Target, the bacterial transcriptional regulator MraZ: MGERARYLPFKKIMLIGEYRYHVGLKNRVALPKKFRDDLGEQVVAMRGYEGSIMVVSRKNWSKLVEEAIGGPLTDPKVRDTARFLMGSAHEVEFDAQGRFVLPPSLVEHAGTAAGKEVVFVGLGRWVELWSSDRWDSRLKKVIS

Starting minibinder: VEEDELEDLSEEELIALFEALLKEFFAAFFRNERSGDNNEEEEAEVEAIYNRMLRVYLALKRR

Co-folded model of the target and the binder:
Amino acid sequence: MGERARYLPFKKIMLIGEYRYHVGLKNRVALPKKFRDDLGEQVVAMRGYEGSIMVVSRKNWSKLVEEAIGGPLTDPKVRDTARFLMGSAHEVEFDAQGRFVLPPSLVEHAGTAAGKEVVFVGLGRWVELWSSDRWDSRLKKVIS
Amino acid sequence: VEEDELEDLSEEELIALFEALLKEFFAAFFRNERSGDNNEEEEAEVEAIYNRMLRVYLALKRR
Repeated sequence: MGERARYLPFKKIMLIGEYRYHVGLKNRVALPKKFRDDLGEQVVAMRGYEGSIMVVSRKNWSKLVEEAIGGPLTDPKVRDTARFLMGSAHEVEFDAQGRFVLPPSLVEHAGTAAGKEVVFVGLGRWVELWSSDRWDSRLKKVIS
Repeated sequence: VEEDELEDLSEEELIALFEALLKEFFAAFFRNERSGDNNEEEEAEVEAIYNRMLRVYLALKRR
């Protein structure tokens, strides 16, 4: 929904590309500045496809959840689905250097403990975080 | 194969296709997560859409 009664230019989401980092102490990782600029300061991290972590703006997360749920929150079935999806998600806070702490459950899911090389992959409306070897394997699977 | 067809699309056409696949993927992914881990047909659907999306991503990246 736009902020005005007429057409608003909406932000063109061009989160395309790969950026490789290492997970730091206490499972901290920097979100690439380019992705931070597009995602904003309020982001959600959750289990993504296959062994990845999905990172999405809070605003886009809300829209995606509403689309996936497909109904009003006054419906008990809709509320149960919403609790499941939202309970899987972690709101992420950035430090002064643009780093965030990977939640332990997501570290376990993705194999992204401190010292591990990871890759941030821009996929338009969200970013995926993979261990580098899992991402490289996934690409080989798609190419072959 | 599909990569040859994607090479014929303009950047604007690739972006539109990517956005459509993202929407399809998101719907399928959350349907599968809601249903639990043991639905092989839903898992295959999610994988197929994700792979198509990734091929378009690679085409966009090559531009």

All structures and binding effects described here come from computation, not from experiment.

## Variant 1

The binder receives p.Tyr50Lys+p.Lys61Arg, both in its third helix. Tyr50 lies against target Tyr49, Trp130 and Arg138 and hydrogen-bonds to Glu128, while Lys61 forms a salt bridge with target Glu18. Predicted binding is greatly reduced, and the starting design remains the baseline. The model cannot place this variant reliably. Arginine keeps the positive charge, so the lost ring is the likelier cause, although the swaps are not separated here.

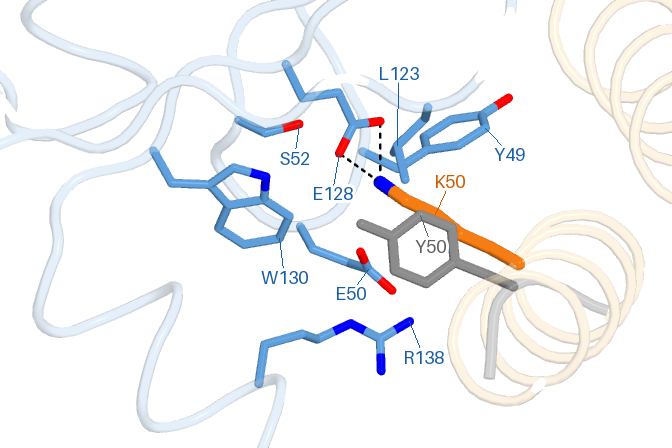
The p.Tyr50Lys swap near target Tyr49, Glu128, Trp130 and Arg138, with the old side chain gray, the new one orange and target residues blue. The close-ups each come from a single predicted structure, whose polar contacts are dashed; the description keeps to bonds found in a majority of the models.

## Variant 2

With p.Lys61His, the binder's salt-bridge partner for target Glu18 is swapped alone. The predicted effect is negative, and the baseline stays. No dependable pose emerges. Histidine is shorter and mostly uncharged, so it probably cannot sustain the ion pair.

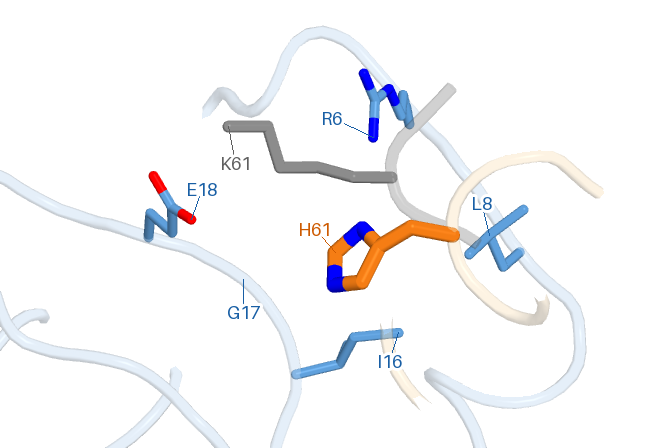
The p.Lys61His swap near target Ile16, Gly17 and Glu18.

## Variant 3

The swap p.Tyr57Leu replaces a third-helix ring that contacts target Ile16, Val121 and Leu123 and hydrogen-bonds to Glu18. This variant is less likely to bind, by the model, and is dropped. Its placement is uncertain. Leucine stays hydrophobic but lacks the reach and hydroxyl that appear to suit this partly polar site.

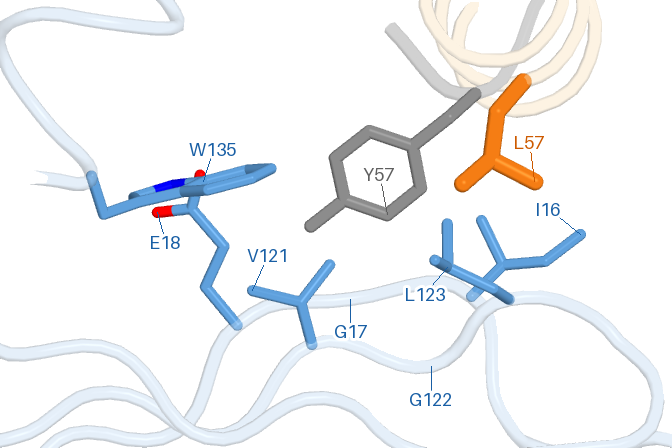
The p.Tyr57Leu swap near target Ile16, Glu18, Val121 and Leu123.

## Variant 4

In p.Lys23Glu+p.Leu60Glu, binder Lys23 of the second helix only grazes target Arg125, and Leu60 has no consistent partner. Predicted binding is reduced, leaving the baseline in place. The complex is not modelled with confidence, and the sparse original contacts do not explain the loss.

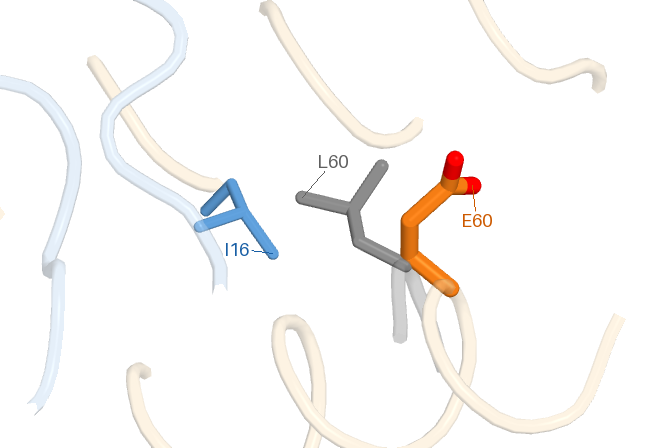
The p.Leu60Glu swap, overlaid on the baseline pose, near target Ile16.

## Variant 5

Next comes p.Arg34Asn+p.Tyr50Ile. Binder Arg34, in the second helix, rests on target Thr81, and Tyr50 contacts target Tyr49, Glu128, Trp130 and Arg138. The predicted effect is strongly negative, so neither swap is kept. No reliable pose is found. Isoleucine offers neither a flat ring nor a hydrogen bond to Glu128, which may account for the loss, though Asn34 could contribute.

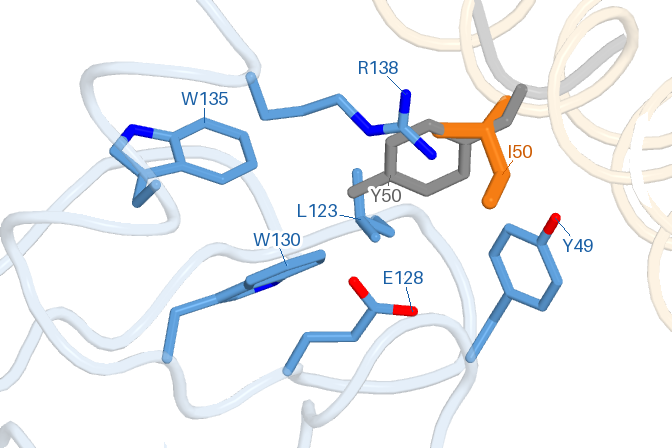
The p.Tyr50Ile swap near target Tyr49, Glu128, Trp130 and Arg138.

## Variant 6

Here p.Tyr50Val alone replaces the binder ring that lies against target Tyr49 and Trp130 and bonds to Glu128. By the model, the variant is far less likely to bind, and it is discarded. Again the pose is unresolved. A swap at this position is thus enough for a large loss, and the lysine, isoleucine and valine results all suggest a need for tyrosine's ring, hydroxyl or both.

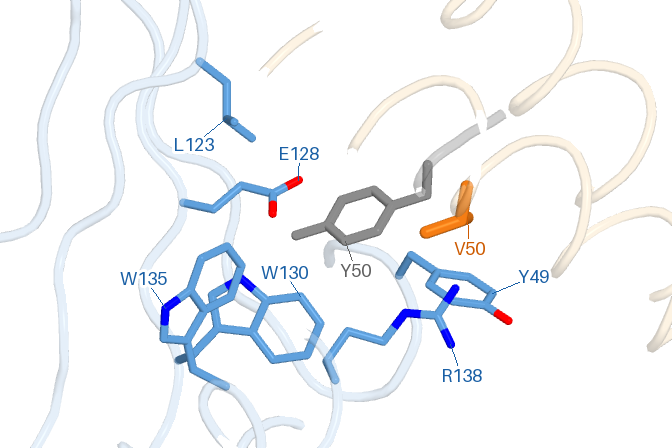
The p.Tyr50Val swap near target Tyr49, Glu128, Trp130 and Arg138.

## Variant 7

The swap p.Arg34Val changes the binder residue resting on target Thr81. Predicted binding is improved, and this variant becomes the baseline. Val34 keeps that contact and adds target Phe84, while binder Glu11 picks up target Phe10. A compact nonpolar side chain plausibly suits this patch of target helix better than a long, charged one.

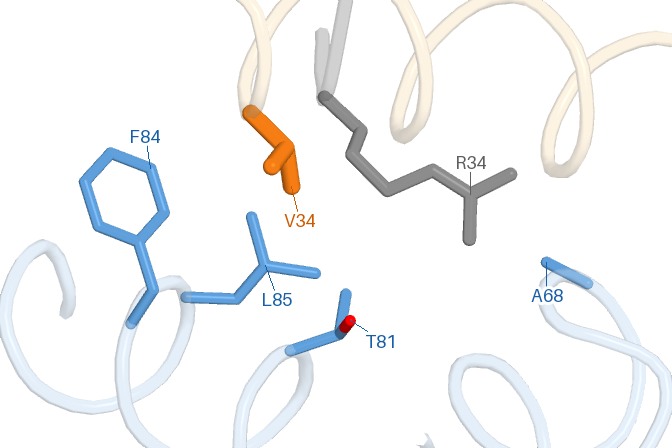
The p.Arg34Val swap near target Thr81, Phe84 and Leu85.

## Variant 8

Both swaps in p.Ile15Glu+p.Phe18Gln fall in the binder's second helix, where Ile15 touches target Phe10, and Phe18 touches Ile16 and Leu123. The predicted effect is positive, and the pair is carried forward. Both new residues contact target Met14, and Gln18 hydrogen-bonds to the backbone of Leu123. Binder Phe26, Tyr57 and Leu60 gain target Val65, Gly17 and Ile16, respectively, while Glu11 loses Phe10. Satisfying a loop backbone group may help, but neither swap can be credited alone.

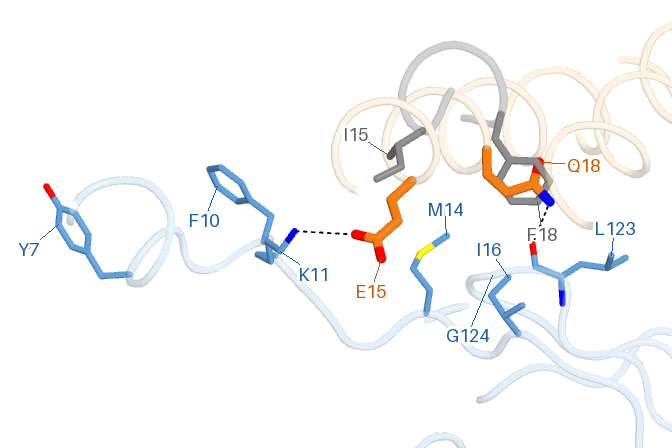
The p.Ile15Glu+p.Phe18Gln swaps near target Phe10, Met14, Ile16 and Leu123.

## Variant 9

With p.Phe25Leu+p.Phe30Gln, two second-helix rings are replaced. Binder Phe25 sits against target Tyr49 and Trp126, and Phe30 against target Met46, Met54 and Leu85. Predicted binding is sharply reduced, and the baseline holds. The model settles on no trustworthy arrangement. A polar amide probably fits poorly among methionines and leucine, but losing the ring at position 25 may also matter.

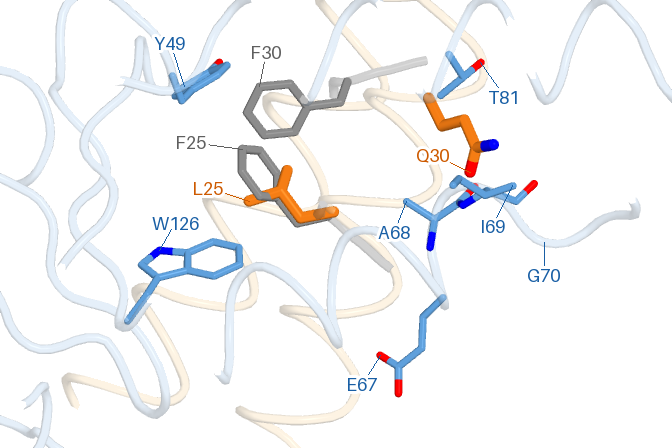
The p.Phe25Leu+p.Phe30Gln swaps, overlaid on the baseline pose, near target Tyr49, Ala68, Thr81 and Trp126.

## Variant 10

The swap p.Glu47Asp shortens a third-helix acid that pairs with target Arg138. Predicted binding is essentially unchanged, and the swap is not adopted. Asp47 bridges to target Arg138 and Lys141 and hydrogen-bonds to Tyr49, but sits near the like-charged Glu50. Binder Asn51 and Leu54 lose some packing as Ala27 gains target Ala68. These changes may offset one another.

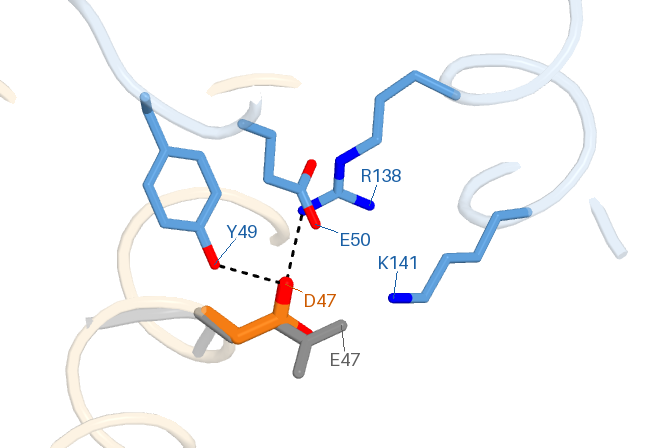
The p.Glu47Asp swap near target Tyr49, Glu50, Arg138 and Lys141.

## Variant 11

In p.Glu12Gln+p.Leu60Met, binder Glu12 has no regular target contact, and Leu60 now leans on target Ile16. The predicted effect is neutral, so the baseline is retained. Gln12 stays out of contact, Met60 keeps Ile16, and binder Tyr57 loses target Gly17. Methionine seems to supply much the same nonpolar surface as leucine.

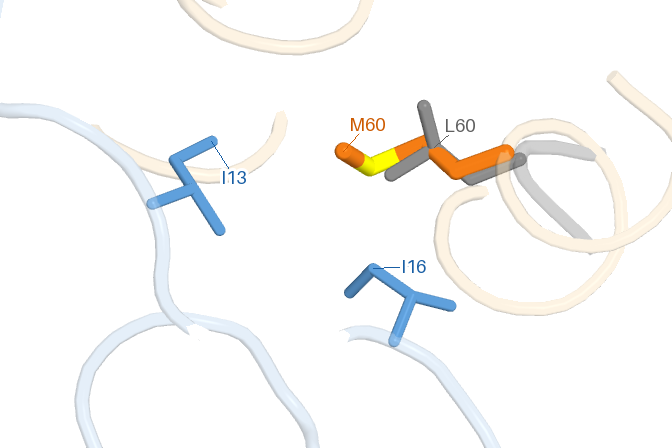
The p.Leu60Met swap near target Ile13 and Ile16.

## Variant 12

The pair p.Glu19Leu+p.Leu22Gly faces a target loop. Binder Glu19 forms a salt bridge with Arg125 there, and Leu22 contacts Leu123, Gly124 and Trp126. The variant is more likely to bind, by the model, and takes over as the baseline.

Leu19 packs against target Lys12, Met14 and Gly124 and makes a backbone hydrogen bond with Arg125, while Gly22 only brushes the loop. Binder Met53 gains target Trp126, and Ala27 gains Ala68. The Gln18 hydrogen bond, the Phe30 contact with target Met54 and the Glu47 bridge to target Arg138 disappear. Less bulk at position 22 may let the loop settle against Leu19, but the swaps are not tested apart.

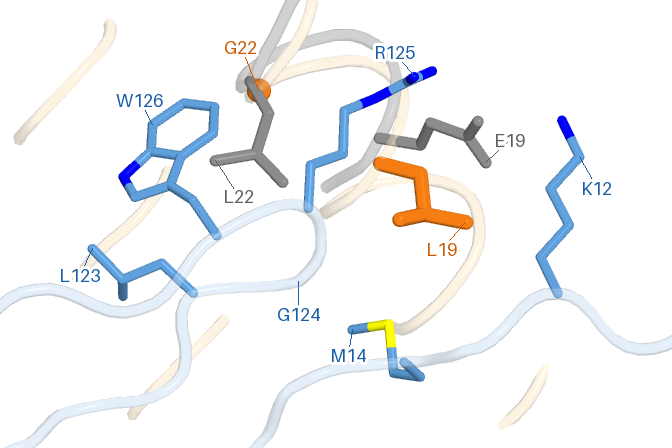
The p.Glu19Leu+p.Leu22Gly swaps near target Lys12, Met14, Gly124, Arg125 and Trp126.

## Variant 13

In p.Lys23Trp+p.Leu54Tyr, binder Lys23 now touches target Glu67, and Leu54 sits against target Trp135, Arg138 and Val142. The predicted effect is large and negative, and both swaps are dropped. Trp23 adds target Lys63, Leu64 and Arg125, and Tyr54 adds Leu123 and a hydrogen bond to Glu128. However, binder Phe26, Tyr50 and Asn51 lose target Val65, Leu123 and Val142, respectively. One or both larger rings may crowd the existing fit.

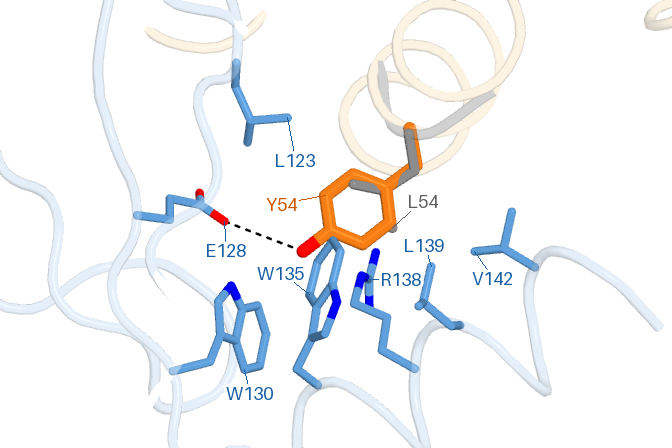
The p.Leu54Tyr swap near target Leu123, Glu128, Trp135, Arg138 and Val142.

## Variant 14

The swap p.Phe25His alters the binder ring contacting target Tyr49 and Trp126. Predicted binding stays about level, as the baseline stays in place. His25 keeps both partners, suggesting that a smaller, more polar ring serves as well here.

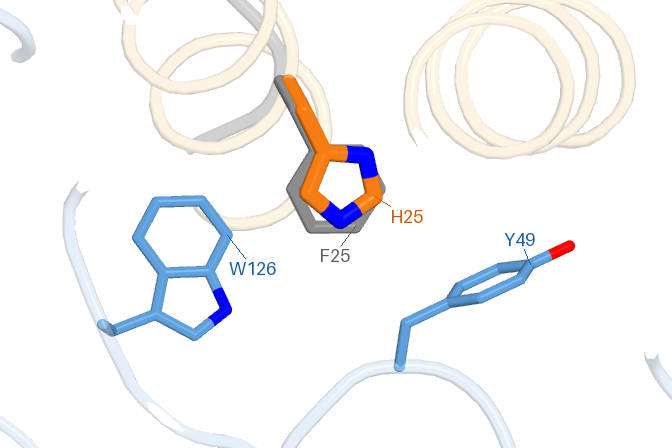
The p.Phe25His swap near target Tyr49 and Trp126.

## Variant 15

With p.Glu47Asp+p.Leu58Arg, two third-helix residues change. Binder Glu47 now pairs with target Lys141 and lies near Glu50, while Leu58 contacts target Leu139 and Ile143. The variant is about as likely to bind, by the model, and is not carried forward. Asp47 switches to target Arg138 and hydrogen-bonds to Tyr49, still near Glu50. Arg58 makes no lasting contact, but binder Tyr57 gains Leu139. The Leu58 packing may be dispensable, or its loss may be compensated.

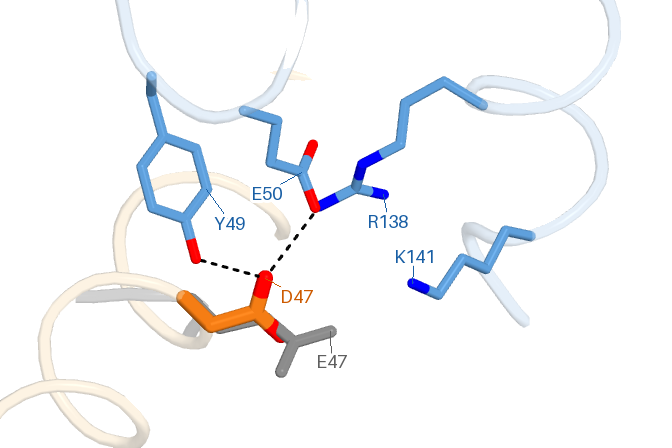
The p.Glu47Asp swap near target Tyr49, Glu50, Arg138 and Lys141.

## Variant 16

The swap p.Phe29His changes a second-helix ring lying on target Gly48 and Tyr49. The predicted effect is negligible, and the baseline stands. His29 retains only Tyr49, while binder Phe26 gains target Leu85 and Phe30 regains Met54. The ring contact with Tyr49 and these small shifts appear sufficient.

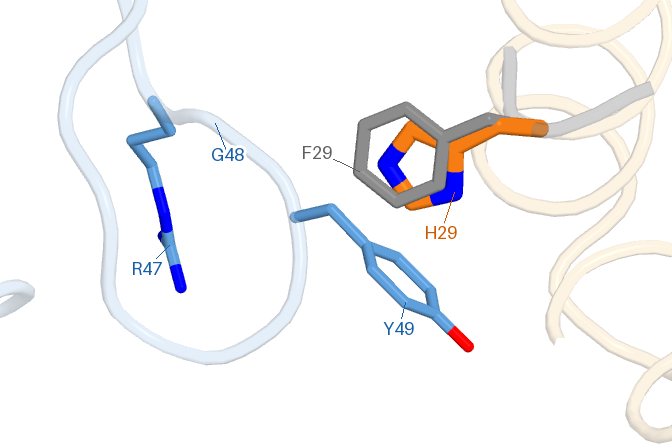
The p.Phe29His swap near target Arg47, Gly48 and Tyr49.

## What the target favors

The best design is variant 12, which carries p.Ile15Glu+p.Phe18Gln+p.Glu19Leu+p.Leu22Gly+p.Arg34Val. Its predicted binding is much improved over the start, and its interface is modelled with confidence.

Final sequence: VEEDELEDLSEEELEALQLALGKEFFAAFFRNEVSGDNNEEEEAEVEAIYNRMLRVYLALKRR

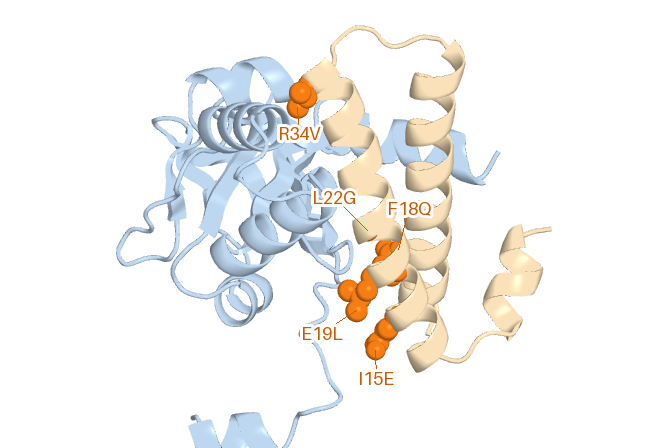
The final complex, with the target pale blue, the binder pale orange and side chains that differ from the start as orange spheres.

On the binder's third helix, the predictions favor keeping Tyr50, which combines ring packing with a hydrogen bond to target Glu128. They also favor Tyr57 and Lys61, which engage target Glu18. Either acid serves at position 47, near target Arg138 and Lys141, and leucine or methionine at position 60, against target Ile16.

On the second helix, they favor a ring, phenylalanine or histidine, at position 25 or 29 beside target Tyr49. Phe26, never swapped, and Phe30 cover a hydrophobic patch that includes target Met54, Leu64 and Leu85. Valine is preferred to arginine at position 34, although its contacts do not persist in the final model. Near target Met14 and the Leu123 to Trp126 loop, the favored combinations are Glu15 with Gln18, and Leu19 with Gly22.

The predictions argue against replacing Tyr50 or Tyr57 with aliphatic residues, or Lys61 with histidine. They also disfavor three pairs of binder residues: Leu25 with Gln30, Glu23 with Glu60, and the bulky Trp23 with Tyr54, whose added contacts come with much weaker predicted binding.